Redesigning a minibinder against a bacterial antidote protein

The target is the plasmid maintenance system antidote protein from Syntrophus aciditrophicus, possibly just one domain of it. The site is mostly helical, with some loop residues, and mixes hydrophobic side chains with polar and charged ones.

Target sequence: MNQEVDMKDQSLTLTSPGKILYEKYMLPNGLSVSDLARNIDVSPEKINGIIDDRRAISADIALRLGEFFDVSPRMWLELQLDYSITKCSLNSPELSPASMEAVA

Starting minibinder, 91 residues: MSKEEIEKYKEKYVEYLLKKEDLTNDEVDILEKYVYAFGLVDDPEFIKEVIKKIKKRIKELEKEVKKGDKEAKEYYDDYKVALDMLKELLQ

Predicted structure:
Amino acid sequence: MNQEVDMKDQSLTLTSPGKILYEKYMLPNGLSVSDLARNIDVSPEKINGIIDDRRAISADIALRLGEFFDVSPRMWLELQLDYSITKCSLNSPELSPASMEAVA
Amino acid sequence: MSKEEIEKYKEKYVEYLLKKEDLTNDEVDILEKYVYAFGLVDDPEFIKEVIKKIKKRIKELEKEVKKGDKEAKEYYDDYKVALDMLKELLQ
């Protein structure tokens, strides 16, 4: 079985959803952690955990972020999904896209 | 990778996780997010499998919570909410 070499296609994200939230949504809008937490009715600790990549964006949080920033909640869920898969696959080379694509 | 190839990869990865015995928090998170990101909110059999994995993870976390592990408590609380939301999808 010939295995096609996977070009460096990083469409699966290497950037955490928390970094995207902070850098692309909070900073440009001048929002502190306290501001965002109050506006979406969650604790600042949950926001900090997401920004610091200690906590995943839950479906509940994705819905709240989608409403507040006027973006599809699916955007947040897909960002988190892609990041989580990327992170897990880096720790298990046999589960990398190239490895699983070749098996298929 | 094309978008189709990426979607196929995610599908295979999720199939792998459904068969895996012991999942980490990150792996359970992947299964939960897949329900919503791929519109499987109308697939009760897939949702039931994810619920089963979350319930198992909650039981494992209970042991660590009883030992006073505050990080485990945060995951435990989050997964209890996630479980409720997934159960509502089945209603």

Every structure and binding outcome here is computed, and none is measured. Each step makes one or more replacements in the incumbent, the best binder so far.

Step 1. Binder K33, in helix 2, hydrogen bonds to the backbone of target I57 and rests against S58, L77, Q80 and L81. What does K33I mean for binding?

Result: Predicted binding is greatly reduced, and the incumbent stays. The variant has no reliable pose. Isoleucine cannot make lysine's hydrogen bond, which may matter in this particular design.

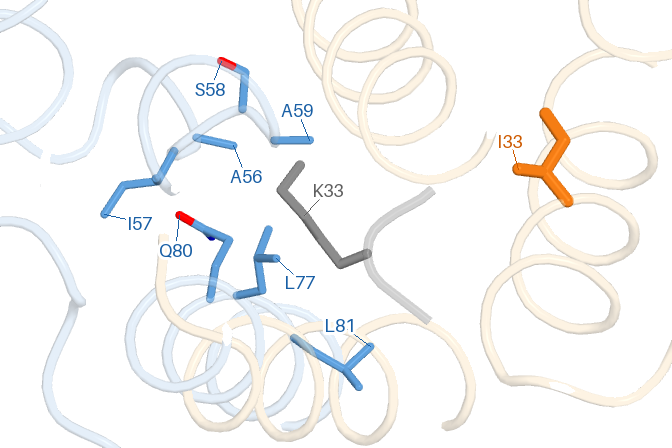
K33I overlaid on the earlier pose near target I57, L77, Q80 and L81, with the old side chain gray, the new one orange and target residues blue. Dashes in these pictures mark polar contacts in a single prediction; some don't hold up in repeat predictions, and the text doesn't count them.

Step 2. Binder Y9, in helix 1, touches target L12, I85, S96, P97 and M100 and hydrogen bonds to the L95 backbone. Is Y9R an improvement?

Result: No, it is a predicted regression and is dropped. Arginine keeps the hydrogen bond but loses the packing, which suggests that the ring contributes in its own right.

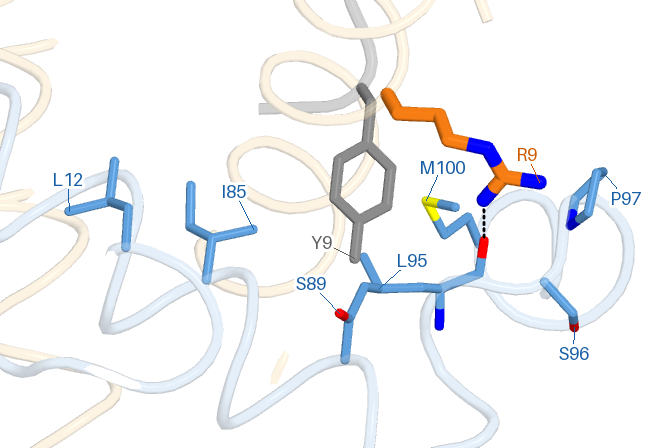
Y9R with target I85, L95, P97 and M100.

Step 3. Binder Y34, in helix 2, leans on target L81. Does the Y34Q variant hold the target as well as before?

Result: No, it is predicted to hold on less well, so tyrosine stays. Glutamine only grazes L81, and its polar amide is probably a poorer partner for leucine than a ring is.

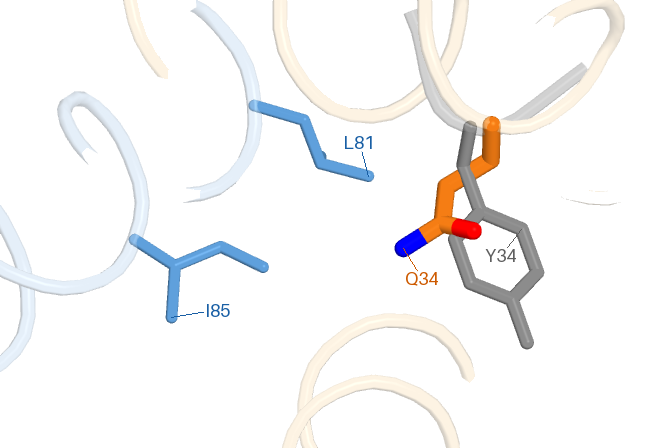
Y34Q with target L81 and I85.

Step 4. Binder D26, in helix 2, brushes target S84, K87 and C88, while binder D78, in helix 4, forms salt bridges with target K46 and R55. Does D26L+D78W impair binding?

Result: Yes, modelled binding is badly impaired, and the pair is discarded. The leucine settles against target S84 and C88, and the tryptophan against A56. The lost salt bridges may outweigh this new packing, though neither replacement is tested alone.

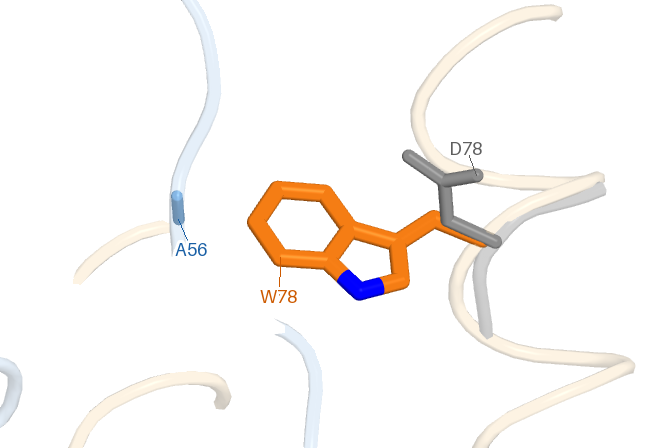
D78W beside target A56, with the old binder overlaid on the new pose.

Step 5. Binder K12, in helix 1, only just reaches target M100 and A104. What does K12N do to affinity?

Result: It leaves predicted affinity about the same, and the incumbent stands. Asparagine makes the same glancing contacts, so there is probably little to gain or lose in this exchange.

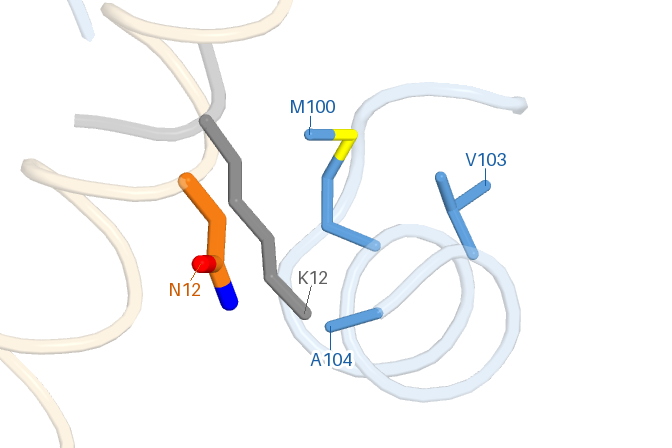
K12N with target M100, V103 and A104.

Step 6. Binder E27, in helix 2, has faint contact with target C88. What is the binding consequence of E27P?

Result: Computed binding falls sharply, so glutamate stays. The variant cannot be placed with confidence. Proline lacks the backbone hydrogen that helices use, so a disturbed helix 2 is a likelier cause than the loss of so slight a contact.

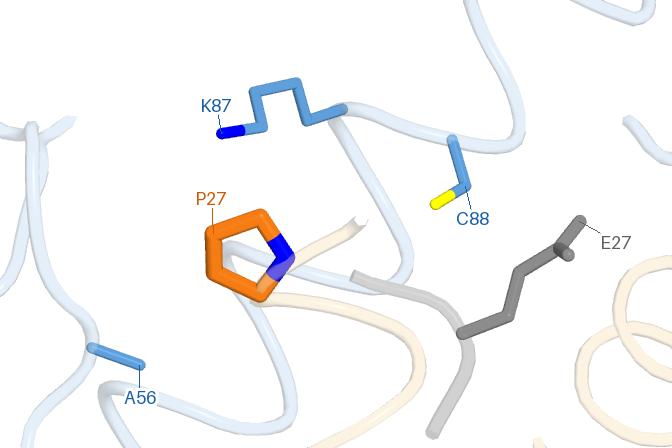
E27P overlaid on the earlier pose near target A56, K87 and C88.

Step 7. Binder K10, in helix 1, forms a salt bridge with target D82 and touches I85. Does K10Y improve binding?

Result: Yes, it is a predicted improvement and becomes the incumbent. Tyrosine hydrogen bonds to target D82 and lies against L81, D82 and I85, while binder Y13 gains contact with target M100. The ring seems to cover more hydrophobic surface while still giving the aspartate a polar partner.

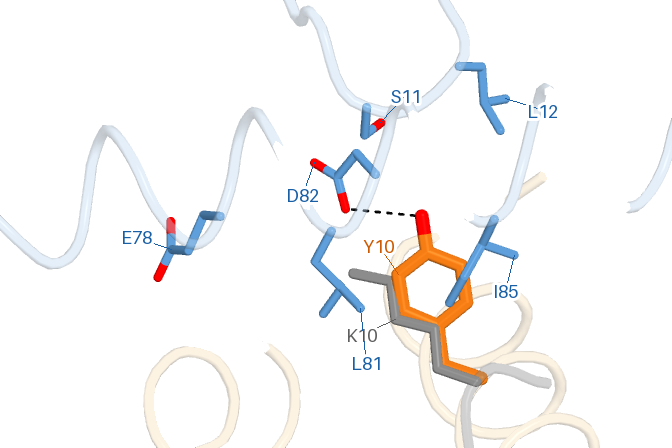
K10Y with target L81, D82 and I85.

Step 8. Binder K33 still bonds to the backbone of target I57 and touches S58, L77, Q80 and L81. With K10Y in place, does a K33I variant hold on as well as the incumbent?

Result: No, its predicted hold is far weaker, and it is dropped. Again no dependable pose emerges, so K10Y alone apparently cannot make up for what the lysine supplies.

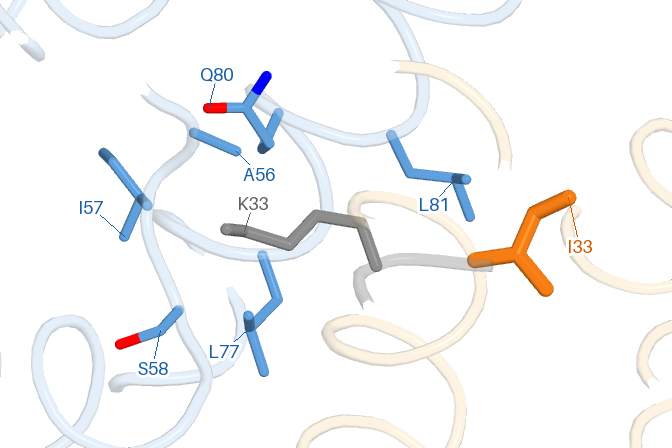
K33I with target I57, S58, L77, Q80 and L81.

Step 9. Binder Y9 now contacts target I85, S96, P97 and M100, along with its hydrogen bond to the L95 backbone. Does Y9Q impair binding?

Result: Yes, predicted binding suffers severely, and tyrosine stays. Glutamine retains only the P97 contact. Binder M1, Y13 and Y36 also lose their contacts with target P97, M100 and L77, respectively. Together with Y9R, this points to the tyrosine as an anchor that flexible polar side chains replace poorly.

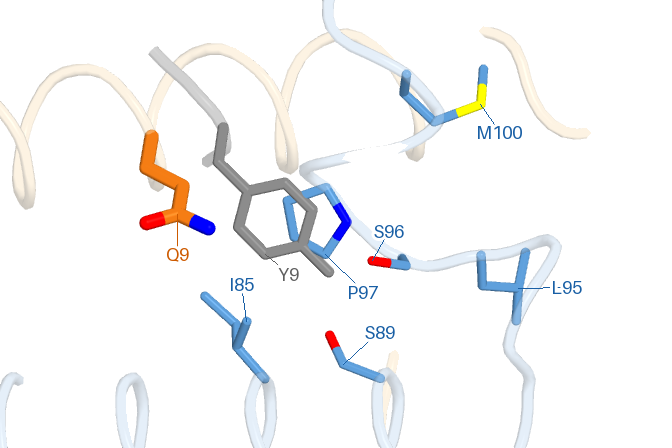
Y9Q with target I85, L95, P97 and M100.

Step 10. Binder Y16, in helix 1, rests on target L95, and binder Y36, in helix 2, on target A59 and L77. What does Y16I+Y36V do to affinity?

Result: It reduces predicted affinity, and neither replacement is kept. The isoleucine reaches target L95 and M100, but the valine keeps only L77. Binder Y34 gains packing with target L81, binder D78 trades its bridge to target R55 for contact with S58, and binder M85 leaves target D60. The shorter side chains may change how the binder sits, though the blame cannot be divided between them.

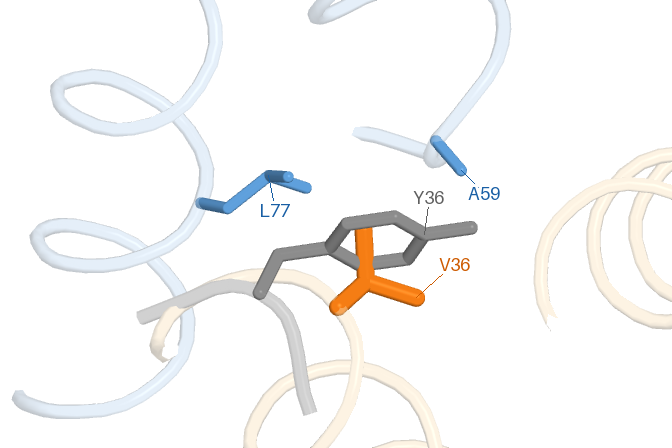
Y36V with target A59 and L77.

Step 11. Binder E32, in helix 2, skims target A59, while binder M85, in helix 4, lies against target A59, D60 and L63. How does E32V+M85F affect binding?

Result: Modelled binding is much reduced, and the incumbent stays. A rigid ring may fit poorly where flexible methionine sits, but with two replacements and no trustworthy pose, that is only a guess.

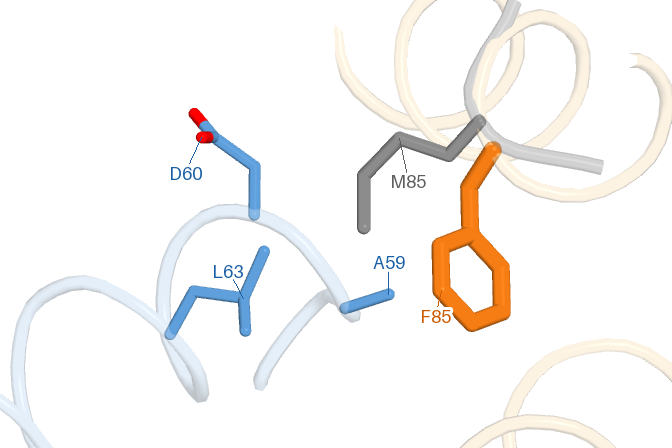
M85F overlaid on the earlier pose near target A59, D60 and L63.

Step 12. Binder Y13, in helix 1, touches target I85, L95 and M100. Is Y13I an improvement?

Result: Yes, predicted binding improves, and Y13I joins K10Y in the incumbent. Isoleucine contacts target L95 and M100, while binder I30 loses its contact with target L81. A compact hydrophobic side chain may suit this patch, but the contacts alone do not explain the gain.

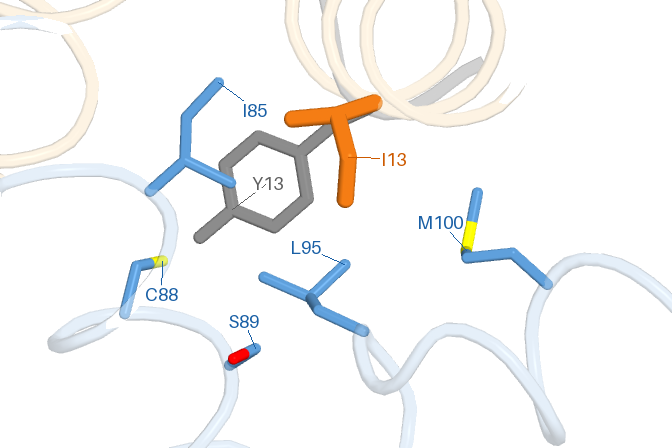
Y13I with target I85, L95 and M100.

Step 13. Binder E32 and Y34 now make only light contact with target A59 and L81, respectively. Does the E32R+Y34L variant hold the target as well as before?

Result: No, it is expected to hold far less well and is set aside. Its pose is too uncertain to interpret. The charge reversal, the lost ring or both could be responsible.

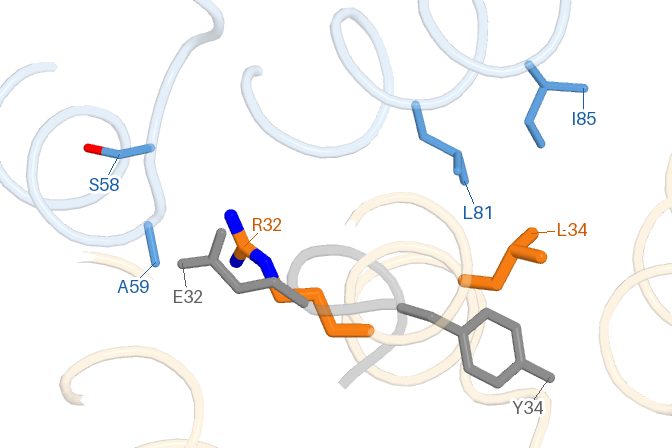
E32R+Y34L with target S58, A59, L81 and I85.

Step 14. Binder K33 retains its hydrogen bond to the target I57 backbone and its contacts with S58, L77, Q80 and L81. Binder V35, in the same helix, has no consistent target contact. Does K33I+V35A impair binding?

Result: No, it improves predicted binding, and both replacements enter the incumbent. The isoleucine sits against target L77, Q80 and L81, and the alanine makes no steady contact. Binder E32 gains a hydrogen bond to the target A59 backbone, binder Y34 packs against target L81, and binder A37 shifts its contact from target E78 to L77.

Since K33I alone fares badly twice, context evidently matters. The smaller alanine might let helix 2 settle differently, with the new hydrogen bond offsetting the lost one. However, Y13I is also new since those attempts, so V35A cannot take sole credit.

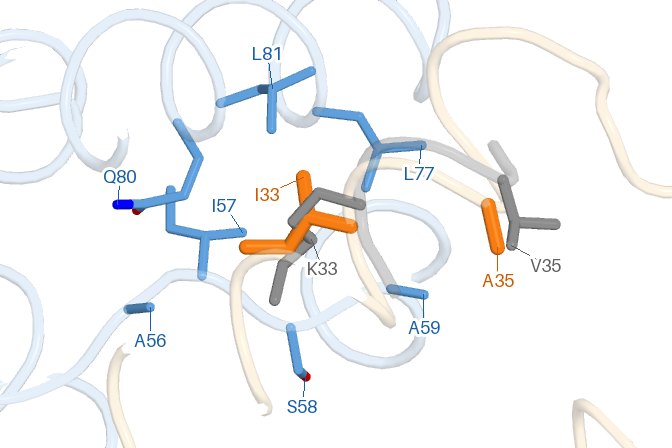
K33I+V35A with target A59, L77, Q80 and L81.

Step 15. Binder D29, in helix 2, rests against target A56. What happens to affinity with D29W?

Result: Predicted affinity drops steeply, so aspartate stays. Tryptophan finds no lasting contact and the pose shifts, separating binder M1, Y9 and Y34 from target P97, I85 and L81, respectively. The large ring probably has no room in the original arrangement.

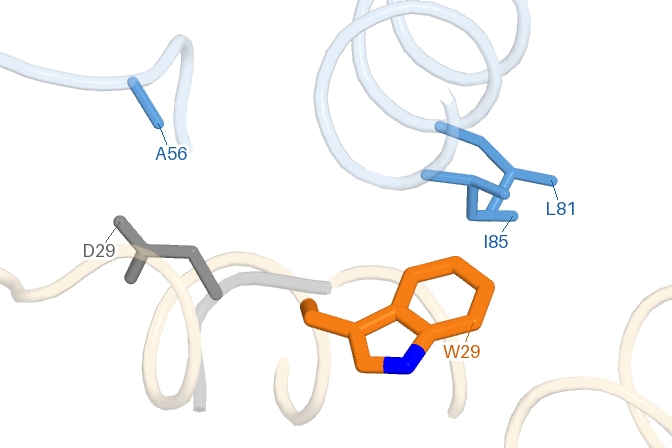
D29W with target A56, L81 and I85.

Step 16. Binder I30, in helix 2, nestles against target S84, I85 and C88. What is the consequence of I30P for binding?

Result: Computed binding is greatly reduced, and the replacement is rejected. Proline touches only S84, although binder Y9 gains packing with target L95. Lost hydrophobic contact and a strained helix may both contribute.

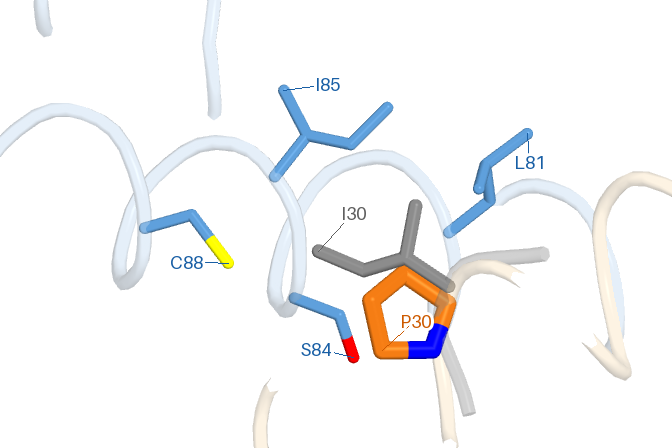
I30P with target S84, I85 and C88.

Step 17. Binder I33 touches target L77, Q80 and L81, and binder E74, in helix 4, forms a salt bridge with target R55. Does I33F+E74Q represent an improvement?

Result: No, it is a large predicted regression, and the incumbent stands. Phenylalanine contacts target A56, I57, S58, Q80 and L81 but leaves L77, and glutamine touches R55 without the salt bridge. Binder E32 loses its hydrogen bond, and binder D29 and Y75 lose contact with target A56 and R55, respectively. Crowding by the ring, the missing charge or both may be the cause.

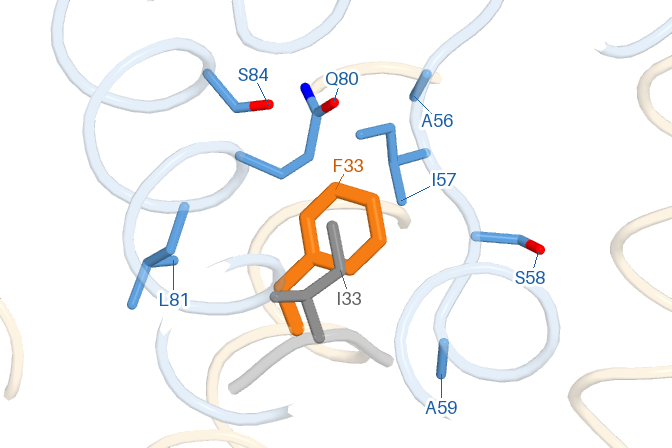
I33F with target A56, I57, S58, Q80 and L81.

Step 18. Binder F38, in helix 2, lies against target L81. Does the F38I variant hold on as well as the incumbent?

Result: No, its modelled hold is far weaker, and phenylalanine stays. Isoleucine makes no stable target contact, and binder Y75 loses touch with target R55. The shorter side chain is still hydrophobic but seems to lack the reach.

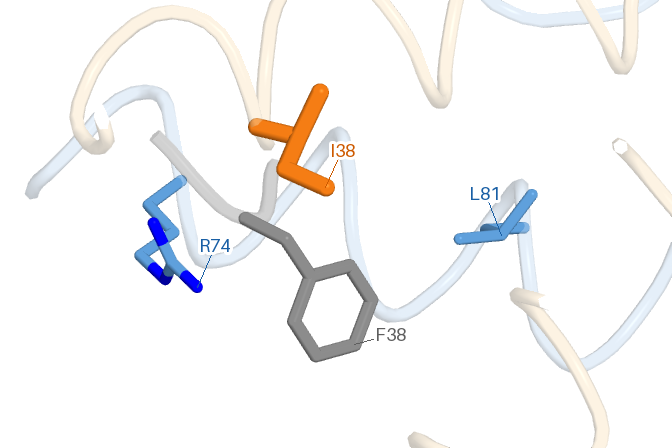
F38I with target R74 and L81.

The best design overall comes from step 14. It carries K10Y+Y13I+K33I+V35A, has a confidently modelled interface and is predicted to bind far better than the starting design.

Final sequence: MSKEEIEKYYEKIVEYLLKKEDLTNDEVDILEIYAYAFGLVDDPEFIKEVIKKIKKRIKELEKEVKKGDKEAKEYYDDYKVALDMLKELLQ

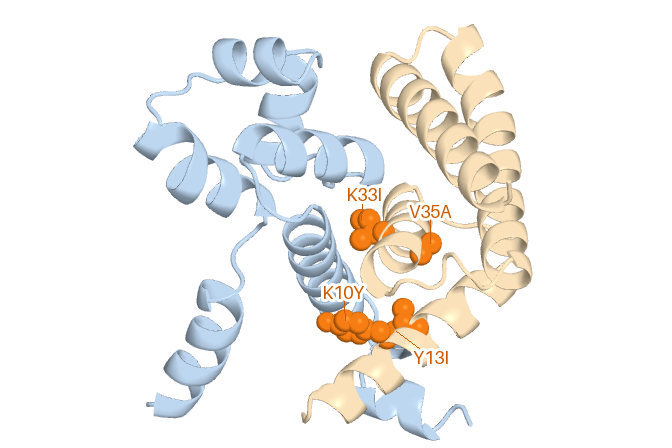
The final complex, with the target pale blue, the binder pale orange and the side chains that differ from the start as orange spheres.

The predictions favor a binder that covers the target's hydrophobic L77, L81, I85, L95 and M100. On binder helix 1, they favor tyrosine at positions 9 and 10, each combining ring packing with a hydrogen bond, to the target L95 backbone and to target D82, respectively. At binder position 13, isoleucine does better than tyrosine.

On binder helix 2, they favor hydrophobic I30 against target I85 and C88, and aromatic Y34 and F38 against target L81. Isoleucine at binder position 33 is favored only in the design that also carries A35 and I13, while lysine does better in the earlier designs. On binder helix 4, the favored design keeps acidic E74 and D78 facing the target's basic K46 and R55 patch, and binder M85 beside target A59 and D60. The evidence for these three, as for binder Y16 and Y36, comes only from paired replacements.

The predictions argue against prolines at binder positions 27 and 30, a bulky ring at 29, flexible polar side chains at 9 and 34, and a shorter side chain at 38. They also suggest caution about giving up a salt bridge for packing alone.